Nanobody variants against an Oceanithermus Xre-like antitoxin protein

The starting design was a 120-residue nanobody seated against a helical patch and adjoining loops of its target, the antitoxin Xre-like helix-turn-helix domain-containing protein from Oceanithermus. All structures and outcomes here were computed, and none was measured. Numbering is sequential along each chain, not by an antibody scheme.

Target sequence: MPLAHTGVFGPAPILPLRNRKKDYDARAIAEVLGIPLSTLAPILGVDSSTLSRNSATPKIRKRAAELERILRMLEELYGDLDYAVAWLKTPSTRWSEEGSLSAIELMAKEPWGMKLVYQTVANLYRGEPET

Starting design: EVQLVESGGGLVQAGGSLRLSCAASGFTSSKDPRTWYRQAPGKEREWVAAILGSGIKVYADSVKGRFTISRDNSKNTVYLQMNSLKPEDTAVYYCNVFMKGSSGEWVKYWGQGTQVTVSS

Binder P33, T35, W47, A50, L52 and V58 surrounded target W112, while binder L52 and I56 lay against target L116. CDR1 hydrogen-bonded to target E97, and F98 and W106 of CDR3 covered target L101. Salt bridges joined binder D61 to target K115 and binder K108 to target E110. Each variant was made from and compared with the template, the best design so far.

Variant 1. Replacing S with D at position 54 in CDR2 gave a predicted gain. The serine had only grazed target R94, and the aspartate held no lasting contact, so no direct interaction explained the result. Elsewhere, binder S30 and the K31 backbone gained hydrogen bonds to target E97. This variant became the template.

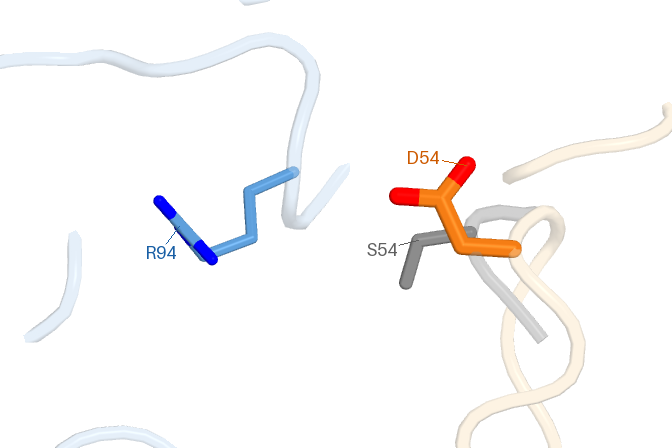
S to D at position 54 near target R94, with the old side chain gray, the new one orange and target residues blue. These views use one predicted model apiece and draw its polar contacts as dashes; the discussion ignores those that don't recur across predictions.

Variant 2. T to M at position 35 in CDR1 was computed to be strongly unfavorable. The threonine had hydrogen-bonded to target W112, and the variant could not be placed reliably. The longer methionine may have crowded that tryptophan.

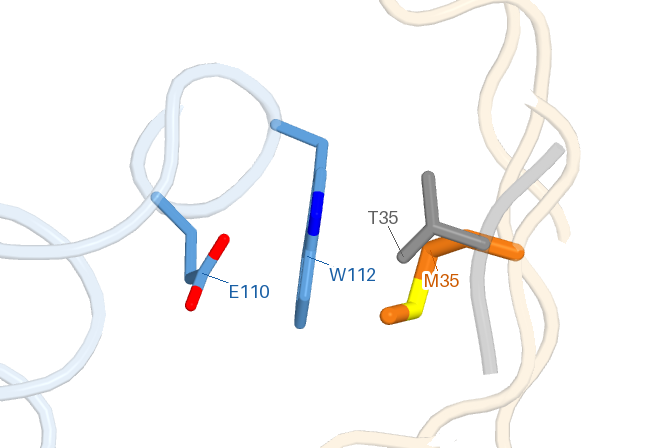
T to M at position 35, with target E110 and W112.

Variant 3. With P to V at position 33 in CDR1 and G to D at position 101 in CDR3, the modelled interface deteriorated sharply. The proline had rested against target W112, while the glycine had no stable partner. No dependable complex emerged, and neither replacement could be singled out.

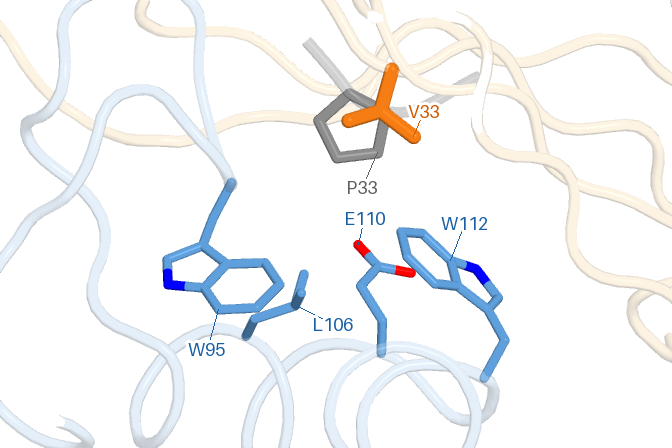
P to V at position 33, with target W95, L106, E110 and W112.

Variant 4. K to Q at position 57 in CDR2 and K to V at position 108 in CDR3 brought a large predicted loss. The backbone of binder K57 had bonded to target Q119, and binder K108 had engaged target E110 and the K109 backbone. Valine cannot form a salt bridge, a plausible cost, but the paired edits and uncertain placement left the cause open.

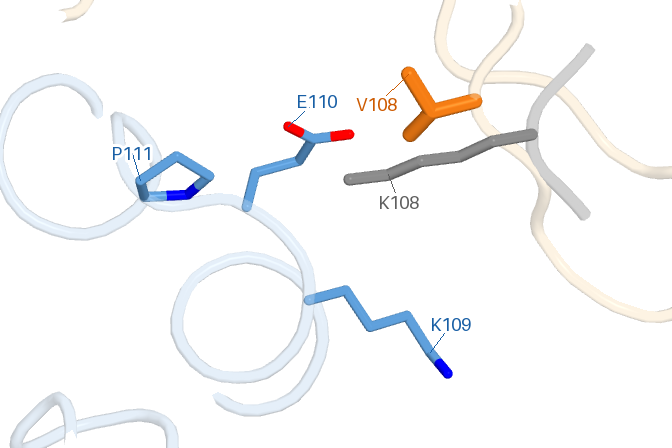
K to V at position 108, with target K109, E110 and P111.

Variant 5. S to H at position 30 in CDR1 and A to V at position 50 in CDR2 left predicted affinity about level. Histidine kept the backbone bond to target E97 but not the serine's side-chain bond, and valine still met target W112. Binder T35 and L52 lost hold of that tryptophan, perhaps offset by new CDR2 packing on target Q119 and T120. The template was retained.

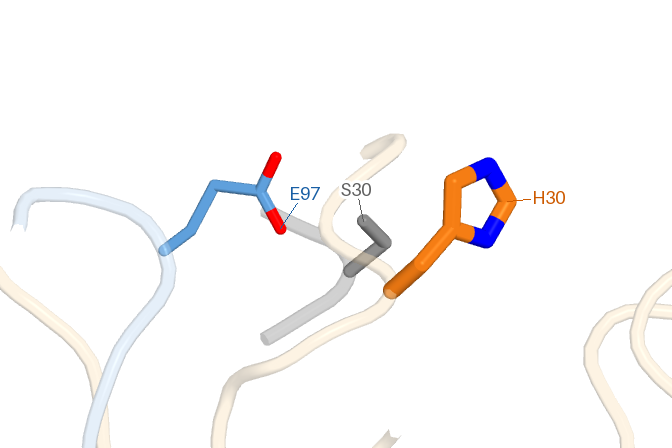
S to H at position 30, beside target E97.

Variant 6. The pairing of T to S at position 35 with I to M at position 56 in CDR2 underperformed badly in silico. The original residues had bonded to target W112 and leaned on target L116, respectively. Without a trustworthy model of the variant, the loss could not be traced to either.

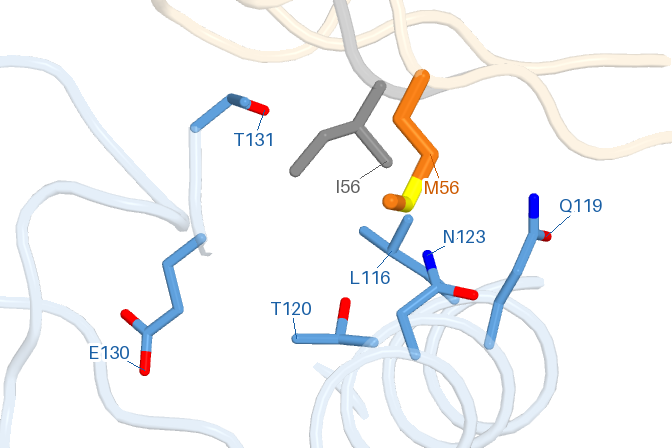
I to M at position 56, with target residues including L116, Q119, T120 and N123.

Variant 7. K to N at position 31 in CDR1, with A to V at position 50, was computed to be roughly neutral. Asparagine kept the contacts with target E97 but not S96, and valine stayed against target W112. The hydrogen bond to that tryptophan passed from binder T35 to Y37, suggesting that the threonine's bond was replaceable. Neither edit was kept.

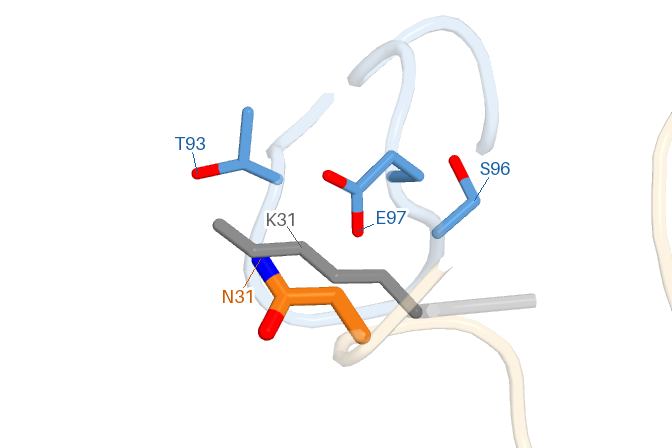
K to N at position 31, with target T93, S96 and E97.

Variant 8. D to F at position 32 and T to P at position 35, both in CDR1, were expected to reduce affinity greatly. The old side chains had hydrogen-bonded to the target's E97 backbone and W112, and no reliable arrangement was found without them. Proline might also have distorted the binder's strand, though its effect was not isolated.

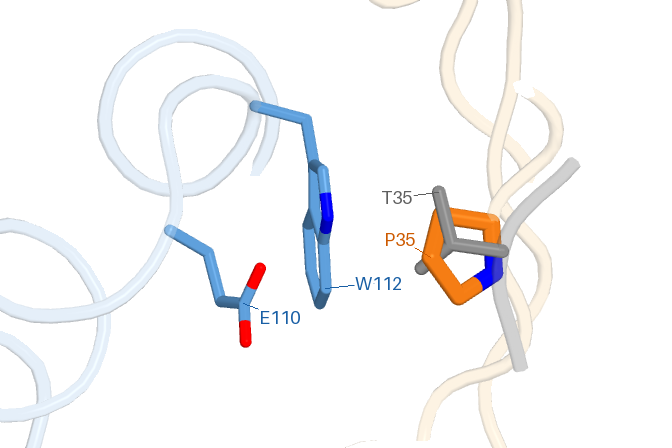
T to P at position 35, with target E110 and W112.

Variant 9. S to A at position 29 in CDR1 and K to Q at position 57 produced a predicted loss. Alanine scarcely reached target E97, where serine had rested, and the backbone bond from position 57 to target Q119 disappeared. Binder K108 also lost its bond to the target K109 backbone. Small gains elsewhere apparently did not compensate.

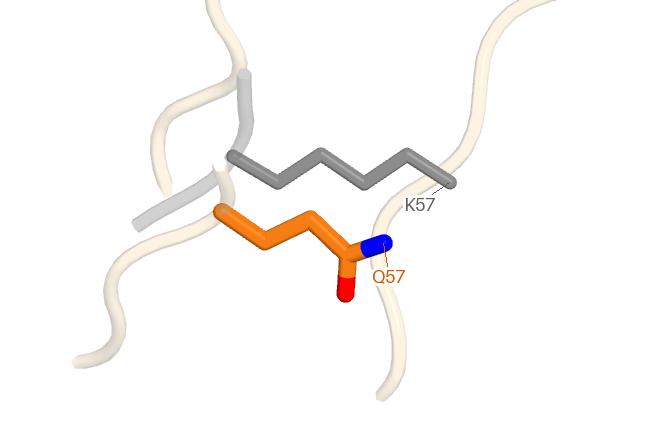
K to Q at position 57, with no target residue near enough to be drawn.

Variant 10. After T to S at position 35 and Y to I at position 59 in CDR2, the modelled interface deteriorated severely. The threonine had bonded to target W112, whereas the tyrosine had only brushed target K115. The variant's binding mode was unresolved, so contacts offered no explanation.

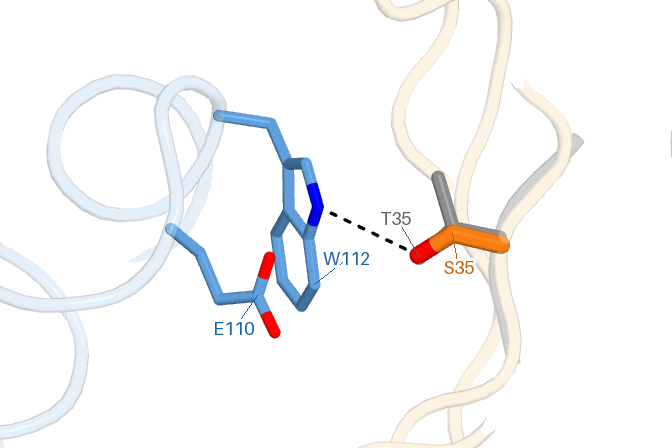
T to S at position 35, with target E110 and W112.

Variant 11. P to I at position 33 and W to Y at position 106 in CDR3 were expected to enhance affinity. Where proline had met only target W112, isoleucine also reached L106 and L116, a hydrophobic group suited to its branched side chain. Tyrosine gave up target S96 and S100, kept L101, and added packing on E105 and K109 and a hydrogen bond to E105. Together the replacements seemed to outweigh the loss of CDR1 hydrogen bonds to target E97. Both entered the template.

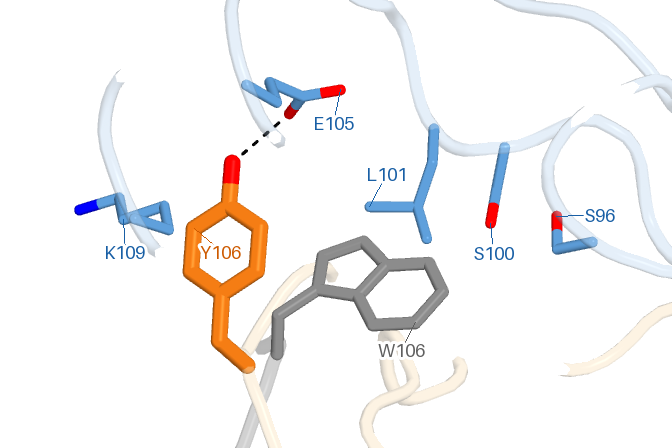
W to Y at position 106, with target S96, S100, L101, E105 and K109.

Variant 12. I to M at position 33 caused a large predicted loss. Isoleucine had fitted among target L106, W112 and L116, but methionine yielded no credible complex. Since both are hydrophobic, shape probably mattered here.

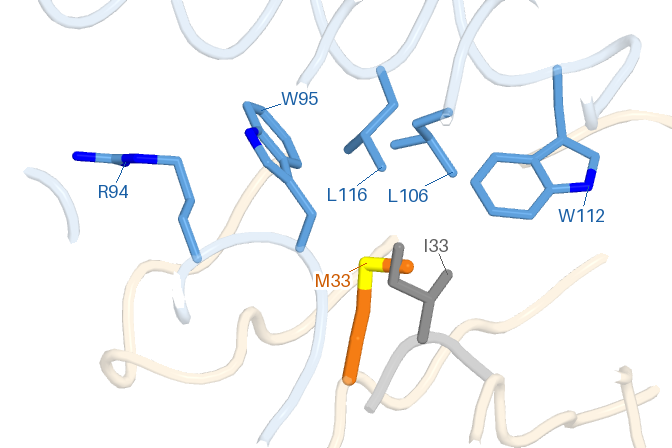
I to M at position 33, with target R94, W95, L106, W112 and L116.

Variant 13. I to T at position 56 underperformed in silico. Isoleucine had lain against target Q119 and T120, while the smaller, more polar threonine only skimmed L116. The binder shifted, gaining contacts around target P111 and W112 but separating its I33 from target L106. The isoleucine may have helped hold the orientation.

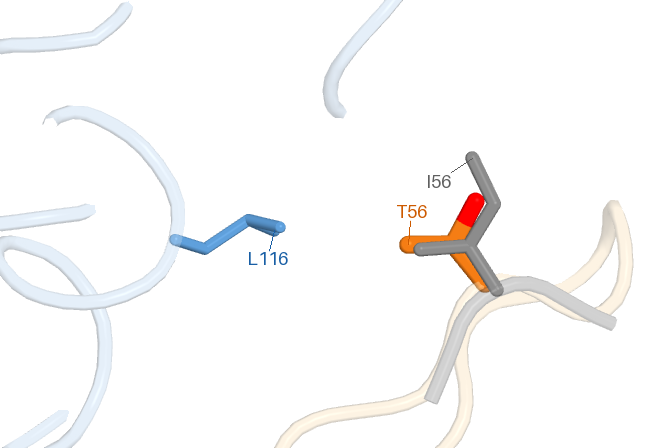
I to T at position 56 near target L116, with the old binder laid onto the new pose.

Variant 14. Y to K at position 106 was computed to be highly unfavorable. Lysine formed a salt bridge with target E105 and still touched L101, but lacked the ring's packing on E105 and K109. Binder K100 meanwhile lost its own bridge to target E105 and its contact with L101, suggesting that the lysines competed for one carboxylate.

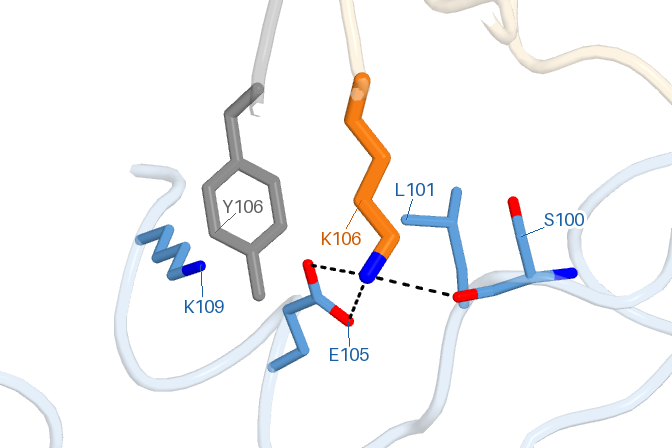
Y to K at position 106, with target S100, L101, E105 and K109.

Variant 15. With G to N at position 55 in CDR2 and M to K at position 99 in CDR3, the modelled interface improved. Neither old residue had a persistent target contact, nor did the asparagine, but the lysine formed a salt bridge with target E98. That charge pair was the likelier cause, although it was not tested alone. Both replacements were carried forward.

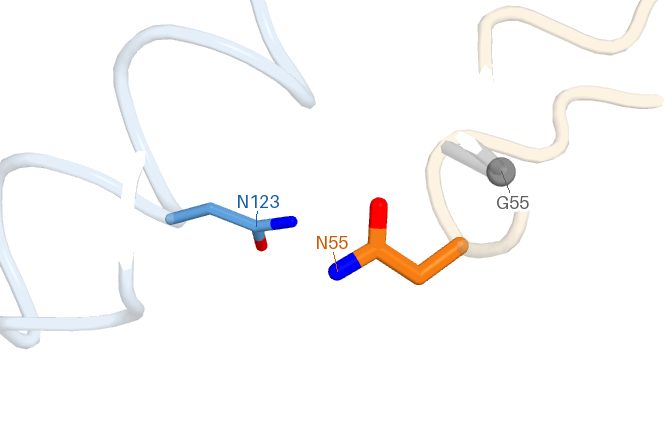
G to N at position 55, near target N123.

Variant 16. I to T at position 56 and K to T at position 57 made no appreciable difference in silico. Binder T56 let go of target L116, stayed against Q119 and hydrogen-bonded to N123, possibly an even exchange. Position 57 remained at the fringe of target Q119. The template stood.

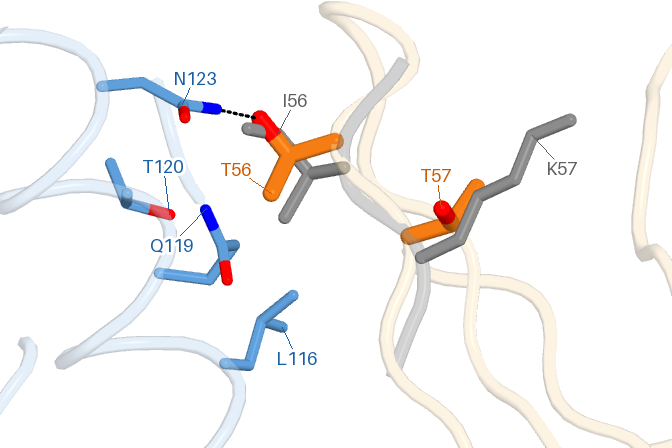
I to T at position 56 and K to T at position 57, with target L116, Q119, T120 and N123.

Variant 17. Combining I to T at position 56 with Y to L at position 106 was expected to reduce affinity. Threonine preserved the packing on target L116 and Q119, but leucine retained only target K109, losing L101 and E105. The contacts pointed toward the missing tyrosine, though the threonine may have contributed.

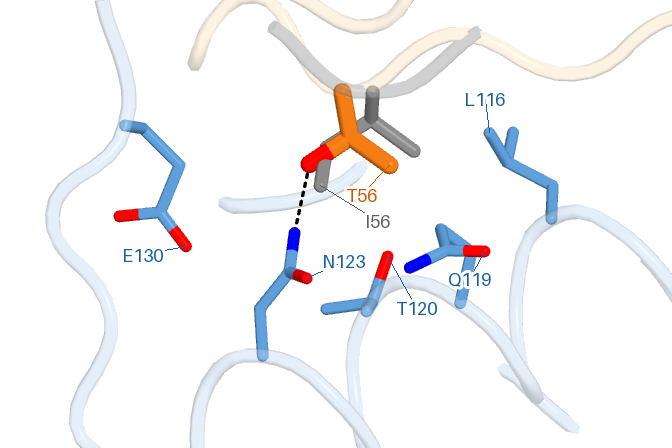
I to T at position 56, with target residues including L116, Q119, T120 and N123.

Variant 18. I to T at position 56 and F to L at position 98 in CDR3 gave a predicted loss. Phenylalanine had spanned target L101, L106, E110 and W112, whereas leucine met only K109 and E110. The binder moved, leaving its T56 barely in reach of target L116 and its I33 away from target L106 and L116. Either smaller side chain could have loosened the fit.

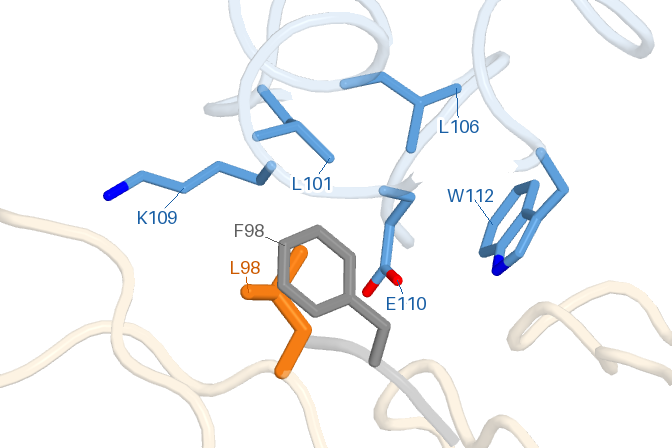
F to L at position 98, with target L101, L106, K109, E110 and W112.

The best design was variant 15, which carried I33, D54, N55, K99 and Y106. It far outperformed the starting design in silico, and its interface was modelled with confidence.

Final design: EVQLVESGGGLVQAGGSLRLSCAASGFTSSKDIRTWYRQAPGKEREWVAAILGDNIKVYADSVKGRFTISRDNSKNTVYLQMNSLKPEDTAVYYCNVFKKGSSGEYVKYWGQGTQVTVSS

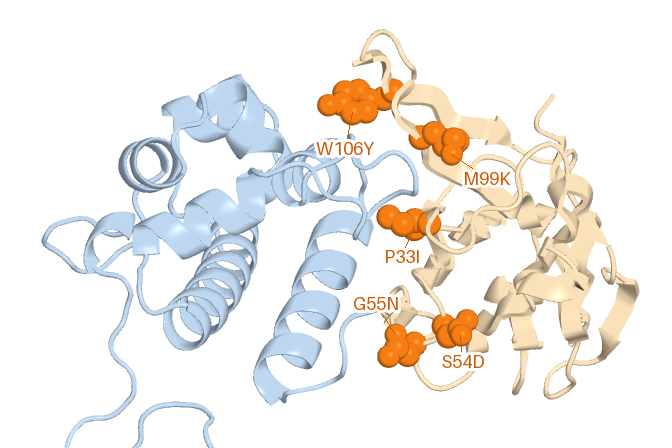
The final complex, with the target pale blue, the binder pale orange and side chains that differ from the start as orange spheres.

For this target, the predictions favored a closely fitted hydrophobic center. Isoleucine at binder position 33 and phenylalanine at 98 covered target L106 and W112, with binder W47, A50, L52, I56 and V58 extending the cover from W112 toward L116 and Q119. At binder position 106 they favored tyrosine, which could both pack on target L101 and K109 and hydrogen-bond to E105. Around this center lay complementary charges: binder K99, K100 and K108 faced target E98, E105 and E110, and binder D61 faced target K115.

The predictions also favored keeping threonine at binder position 35, since every variant that replaced it fared far worse, even though its hydrogen bond was dispensable. They argued against methionine at 33 or 35, and against trading the ring at 106 for lysine, despite the new salt bridge. Threonine at 56 was at best neutral, in one pairing, while positions 30, 31 and 50 tolerated the replacements tried without a predicted gain.